The target was a two-component system response regulator from Pseudomonadota, possibly just one domain of it. Its site combined a largely hydrophobic face of helices and strands, a strand available for backbone pairing, and a few charged side chains.

Target: MRILLIEDDMLIGDGIKTGLSKMGFSVDWFTQGRQGKEALYSAPYDAVILDLTLPGMDGRDILREWREKRSA

Starting 74-residue minibinder: SEEEYEKQGARVMKMVRKALKKGSGKKAFRRAMEMLADFLRALANGEEFDISEYEDFDEEDLNEPVESIIFKVN

Predicted complex (target, then binder):
């Protein structure tokens, strides 16, 4: 199962990536919302773990855009 | 429903963040990762997730702003 993790906190991001990887998940961790958004549209993920308090970007905008494009 | 998964995911992430930030022991970290993994599997398979099976949830955390969400890509 391939997970996209967008999280700018190094302690939280490392913990989630490490913990999920031990449980058989493939985790791509990005600390910048723009890089995570580009990855979401470029690779086949099963789910996204998304930080809403990203520096310089509202995580809700990423979700909103993805939902709009999914409908199209 | 997609909205129910989003609500559950936000709650799961609050518990995960709490376990990671408080410097909790290895047991708390393992329990939080097991809960997150179980949620992600339920989300991907379209199955129900029962967060009440975890004894450590805290009702006060439910009144705080949402810090993270989890959503299915497919």
């Amino acid at each position: 199962m391939r997970i996209l993790l967008i999280e700018d906190d190094m302690l939280i991001g490392d913990g989630i990536k490490t913990g999920l990887s031990k449980m058989g998940f493939s985790v791509d961790w990005f600390t910048q919302g723009r890089q995570g958004k580009e990855a979401l549209y470029s690779a086949p993920y099963d789910a996204v773990i998304l930080d809403l308090t990203l520096p310089g970007m509202d995580g809700r905008d990423i979700l909103r855009e993805w939902r709009e494009k999914r409908s199209a | 429903s997609e909205e129910e998964y989003e609500k559950q995911g936000a709650r799961v992430m609050k518990m995960v963040r709490k376990a990671l930030k408080k410097g909790s022991g290895k047991k708390a970290f393992r329990r939080a990762m097991e809960m997150l993994a179980d949620f992600l599997r339920a989300l991907a398979n379209g199955e129900e997730f029962d967060i009440s099976e975890y004894e450590d949830f805290d009702e006060e955390d439910l009144n705080e702003p949402v810090e993270s969400i989890i959503f299915k890509v497919n």

All structures and outcomes here were computed, with nothing measured in a lab. Each design was made from the best so far, called the reference, and compared with it. Mutations always refer to the binder.

The first design was R17H+A37G+K72L. Binder R17 had salt-bridged target E7 and D51, A37 had rested on target M23 and F25, and K72 had made only glancing contact. Given these mutations, the binder was predicted to bind about the same. Histidine kept only target I12 and glycine made little contact, suggesting that the salt bridges were dispensable.

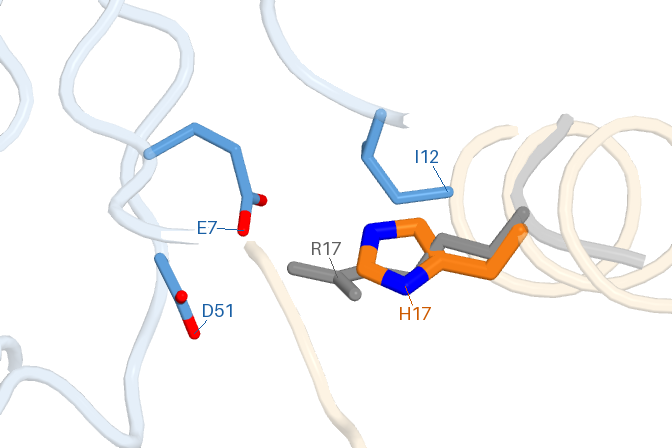
R17H beside target E7, I12 and D51, with the old side chain gray, the new one orange and target residues blue. Throughout, dashed lines are the polar contacts of just the one model drawn; the discussion ignores those that don't recur across predictions.

E2Y+L20E+E34D+F71L changed a salt bridge to target R70 and packing against target I12, G15, M23, V48, L50, L63 and W66. In this variant, predicted recognition was intact. Binder L71 kept the backbone hydrogen bond to target V48 and still reached target L63 and W66, so an aromatic ring seemed unnecessary there.

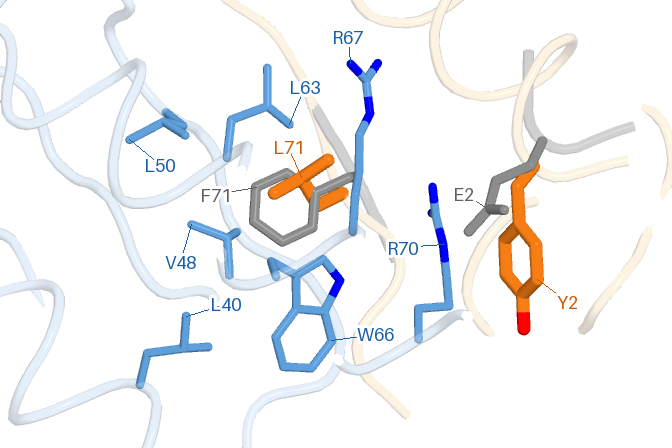
F71L and E2Y with target V48, L50, L63, W66 and R70.

E34F+L36W+V73I enlarged residues that had touched target M23, target L20 and I49, and the patch around target Y45, respectively. Introducing them brought a large decline in predicted binding. No reliable pose emerged, leaving crowding as only a guess.

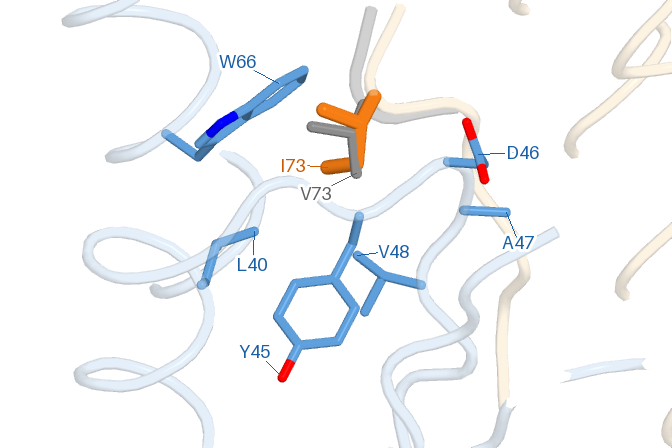
V73I with target L40, Y45, D46 and W66.

In L40P+R41Y+E67Y, the leucine had covered target I3, L20 and F25, the arginine had touched target F25, and the glutamate's backbone had paired with target L52. Of variant and reference, the better predicted binder was the reference. The pairing survived, but proline touched only target M1 and I3. It probably sacrificed hydrophobic packing and strained the binder's second helix.

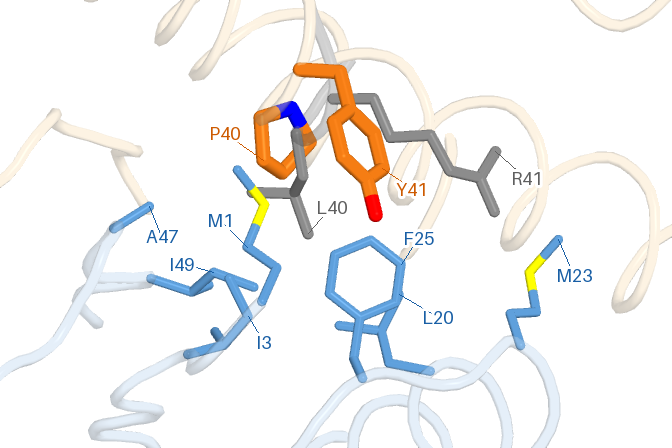
L40P and R41Y with target M1, I3, L20 and F25.

R17E+K21Y+I70E replaced the salt-bridging arginine, a lysine on target I12 and an isoleucine on target I49. The call was that predicted binding fell sharply. Binder Y21 gained a hydrogen bond to target D9, but the bridges vanished and binder E70 contacted target L50 and L52 instead. Repulsion from the target's acids and a disturbed strand were both plausible causes.

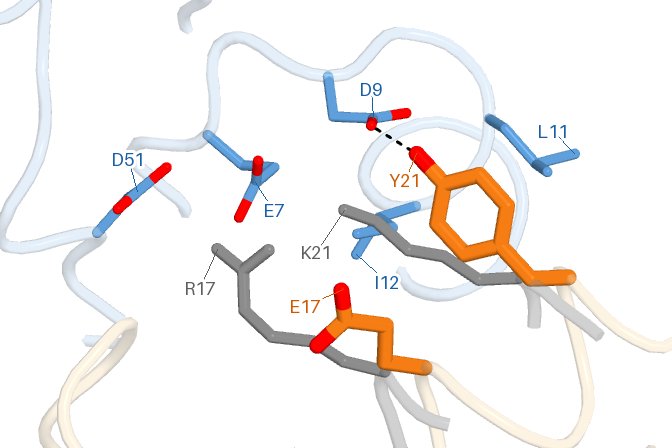
K21Y and R17E with target E7, D9, I12 and D51.

R17K+A44V+D56P+V73A altered that arginine, an alanine on target M1, a loop residue without steady contact, and a valine on target L40, Y45, D46, A47 and W66. With these, the binder was expected to bind much as before. Lysine still bridged target E7. Binder A73 kept just target Y45 and the backbone bond to target D46, hinting that bulk there mattered little.

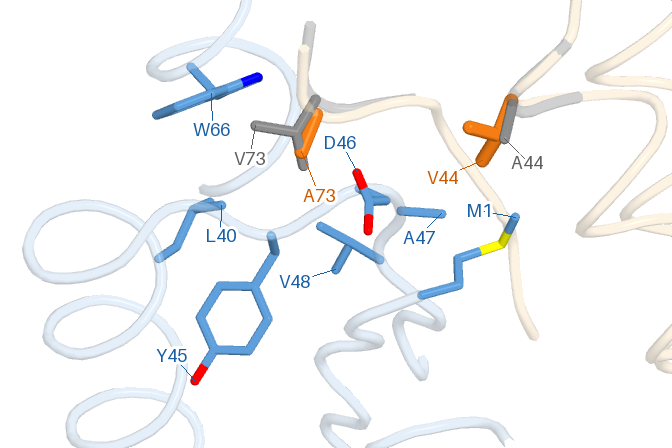
V73A and A44V with target M1, Y45, D46 and W66.

E2R+A19V+V73A combined the same valine trim with changes to target R70's salt-bridge partner and an alanine lacking steady contact. In this variant, predicted recognition was better, and it became the reference. Binder R2 lay against target R67 despite their like charges, V19 made no steady contact, and A73 behaved as before. The contacts did not explain the gain.

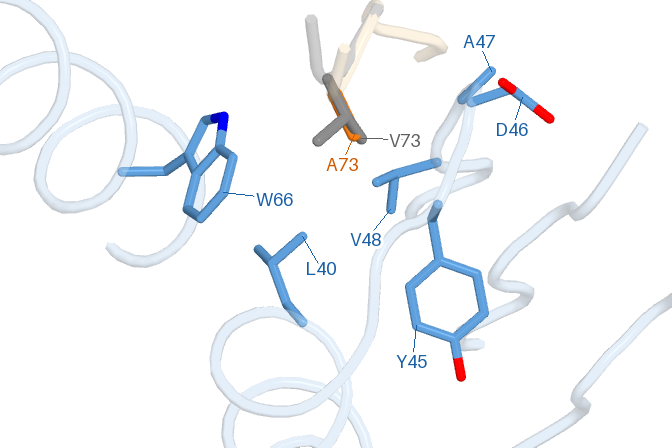
V73A with target L40, Y45, D46 and W66.

L20P+L36R+R41Q replaced leucines on target I12 and G15 and on target L20 and I49, plus an arginine on target M1 and F25. Introducing them gave a steep drop in predicted binding. Neither binder P20 nor R36 held a steady contact, and Q41 only grazed target M1. A helix-breaking proline and a charge facing hydrophobic surface were both suspects.

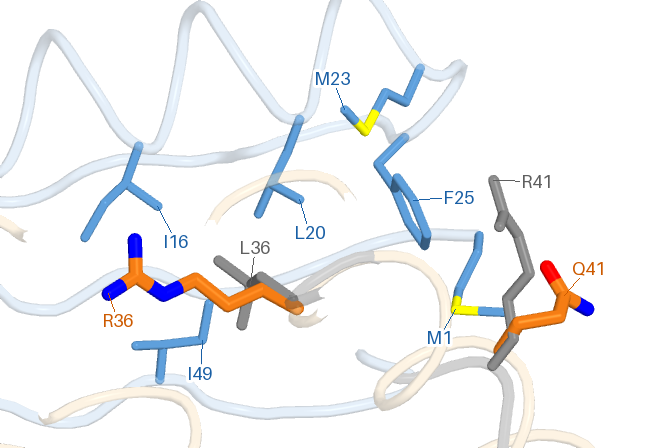
L36R and R41Q with target M1, L20, F25 and I49.

L36Y+L40I+F71V changed both leucines lying on target L20 and I49, along with the phenylalanine on target V48, L50, L63 and W66. Of the two, the reference was by far the better predicted binder. Tyrosine added target I16, but isoleucine lost target I3 and I49, and valine lost target L50 and W66. Shape apparently mattered as well as hydrophobicity.

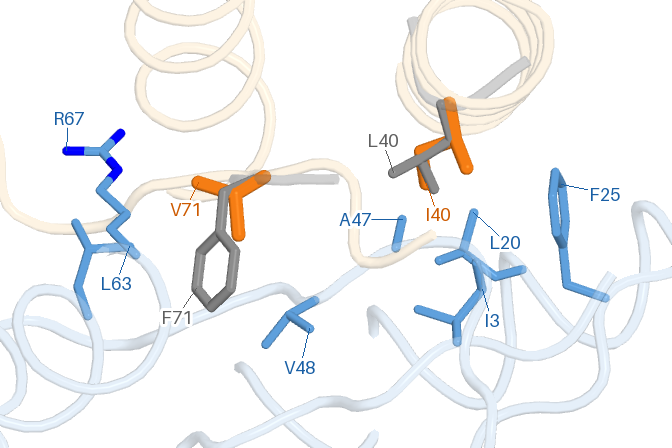
F71V and L40I with target I3, L20, F25, V48 and L63.

In V16Y+F29H+R41W+E67I, the old residues had contacted target I16, G15 and G19, M1 and F25, and the L52 backbone, in that order. The call was that predicted binding went down. Histidine lost steady contact while the others kept their partners, so the cause was unclear, though added bulk may have fitted poorly.

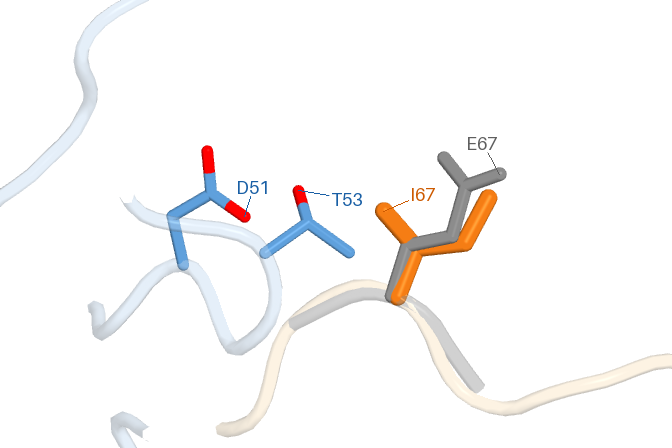
E67I with target D51 and T53.

K21R+E34R+I70V+A73D altered residues resting on target I12, M23, I49 and Y45, respectively. Given this set, the binder was predicted to bind far worse. There was no dependable pose to inspect, but an aspartate near target D46 or the charge reversal at binder position 34 could have hurt.

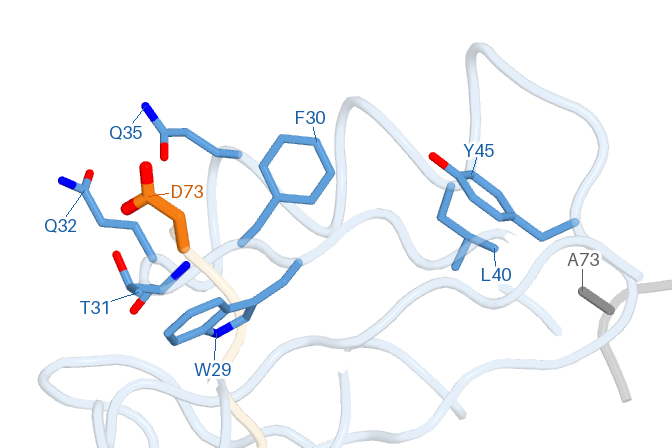
A73D laid onto the earlier design's pose, with target W29, F30, L40 and Y45.

E6D+L36F+F71M shortened target R67's salt-bridge partner and revisited the leucine on target L20 and I49 and the phenylalanine near target L50 and W66. Predicted recognition was poorer in this variant. The bridge held, binder F36 added target I16, and M71 lost target L50. Since leucine at 71 had lost that contact without apparent cost, the ring at 36 was the likelier problem.

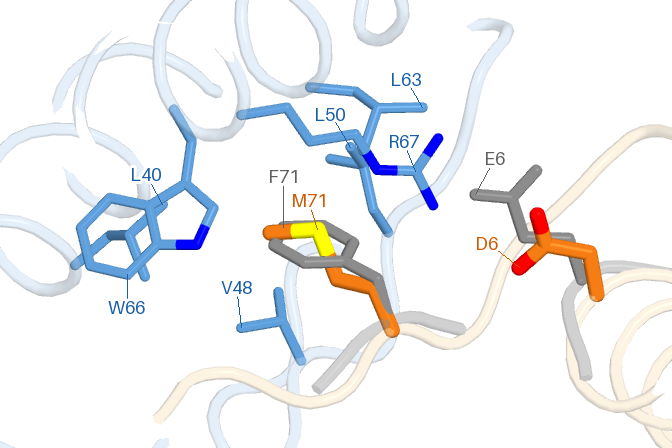
F71M and E6D with target V48, L50, L63, W66 and R67.

E6D+F29Y+N63R+K72A changed the glutamate bridging target R67, the phenylalanine on target G15 and G19, and two residues with little or no contact. Introducing them improved predicted binding, and all were carried into the new reference. Binder Y29 hydrogen-bonded to the backbone of both glycines, D6 kept the bridge, and binder N74 gained a backbone hydrogen bond to target R70. Glycine leaves backbone accessible, which may have suited the hydroxyl, although no mutation was tested alone.

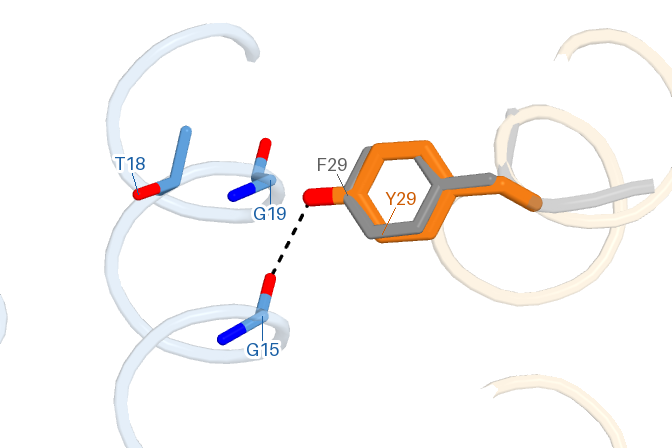
F29Y with target G15, T18 and G19.

K21P+E67D+I70A+N74R replaced residues packed against target I12 and I49 or hydrogen-bonded to target L52 and R70. Between this variant and the reference, the reference was predicted to bind better. Binder R74 gained a salt bridge to target D46 and D67 stayed paired, but proline lost contact and alanine only brushed target V48 and I49. Lost packing or a distorted first helix probably outweighed the bridge.

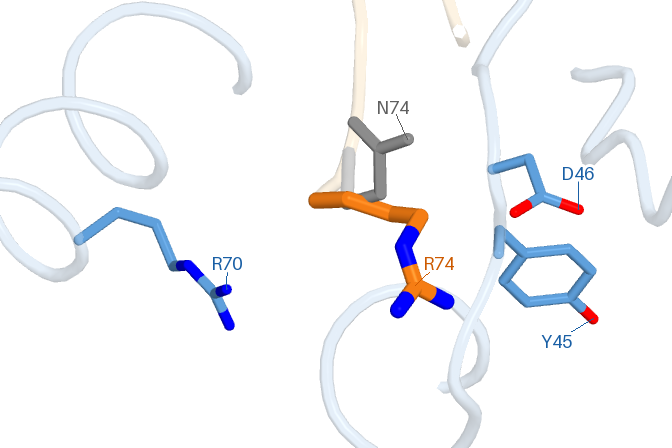
N74R with target Y45, D46 and R70.

R17K+E34R+E53D changed the arginine bridging target E7, the glutamate on target M23 and a loop residue without steady contact. Here the call was a large fall in predicted binding. Lysine bridged both target E7 and D51, while binder R34 scarcely reached target M23. R17K had been tolerated earlier, so suspicion fell on E34R, though the contacts hardly explained so large a loss.

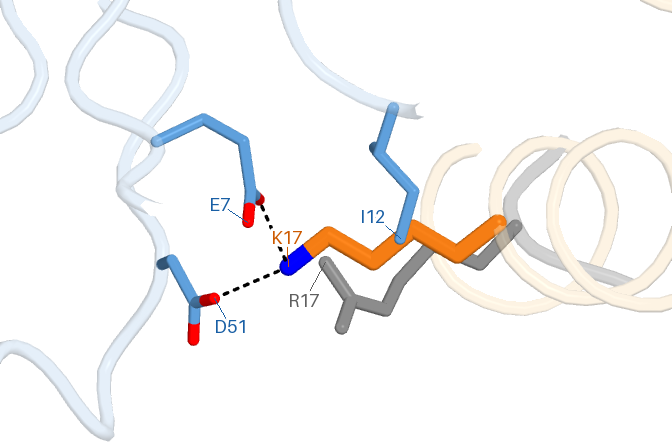
R17K with target E7, I12 and D51.

K21R+Y29H+M33K+V66W altered the lysine on target I12, the glycine-bonding tyrosine, a methionine on target G19 and a valine grazing target L52 and R60. With these, the binder was expected to bind about equally well. Binder K33 still touched target G19, R21 and W66 made only light contact, and H29 lost the hydrogen bonds. That argued against crediting tyrosine alone for the earlier gain.

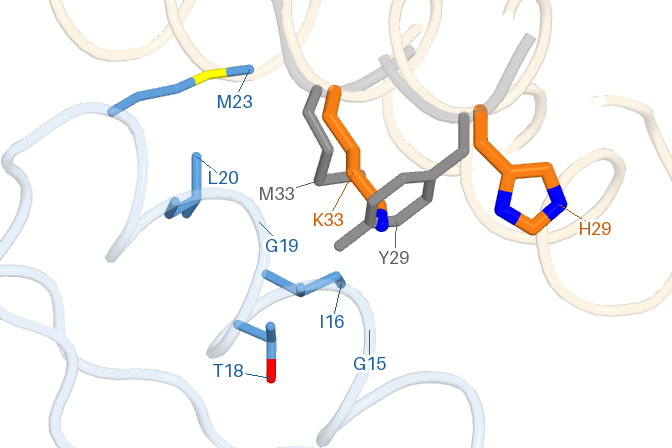
M33K and Y29H with target G15, I16, G19 and M23.

The best design overall carried E2R+E6D+A19V+F29Y+N63R+K72A+V73A and was predicted to bind better than the start, with a confidently modelled interface.

Final sequence: SREEYDKQGARVMKMVRKVLKKGSGKKAYRRAMEMLADFLRALANGEEFDISEYEDFDEEDLREPVESIIFAAN

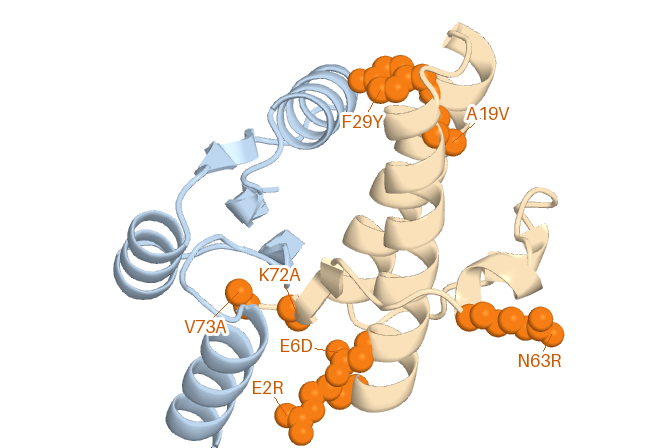
The final complex, with the target pale blue, the binder pale orange and side chains differing from the start as orange spheres.

The predictions favored a binder that paired its backbone with target D46, V48, L50 and L52, through binder positions 73, 71, 69 and 67, and covered the neighboring hydrophobic surface. That meant leucines at binder 36 and 40, isoleucines at 69 (never varied) and 70, phenylalanine or leucine at 71, and a small alanine or valine at 73. Around that core, the best design had an acid at 6 facing target R67 and tyrosine at 29 over the target's glycines, while binder 17 tolerated arginine, lysine or histidine.

Because mutations always came in groups, the things to avoid remained inferences. The predictions disfavored aromatic or charged residues at binder 36, any tested replacement at 70, prolines in the contacting helices, arginine at 34, and acids at 17 or 73 near the target's own acidic residues.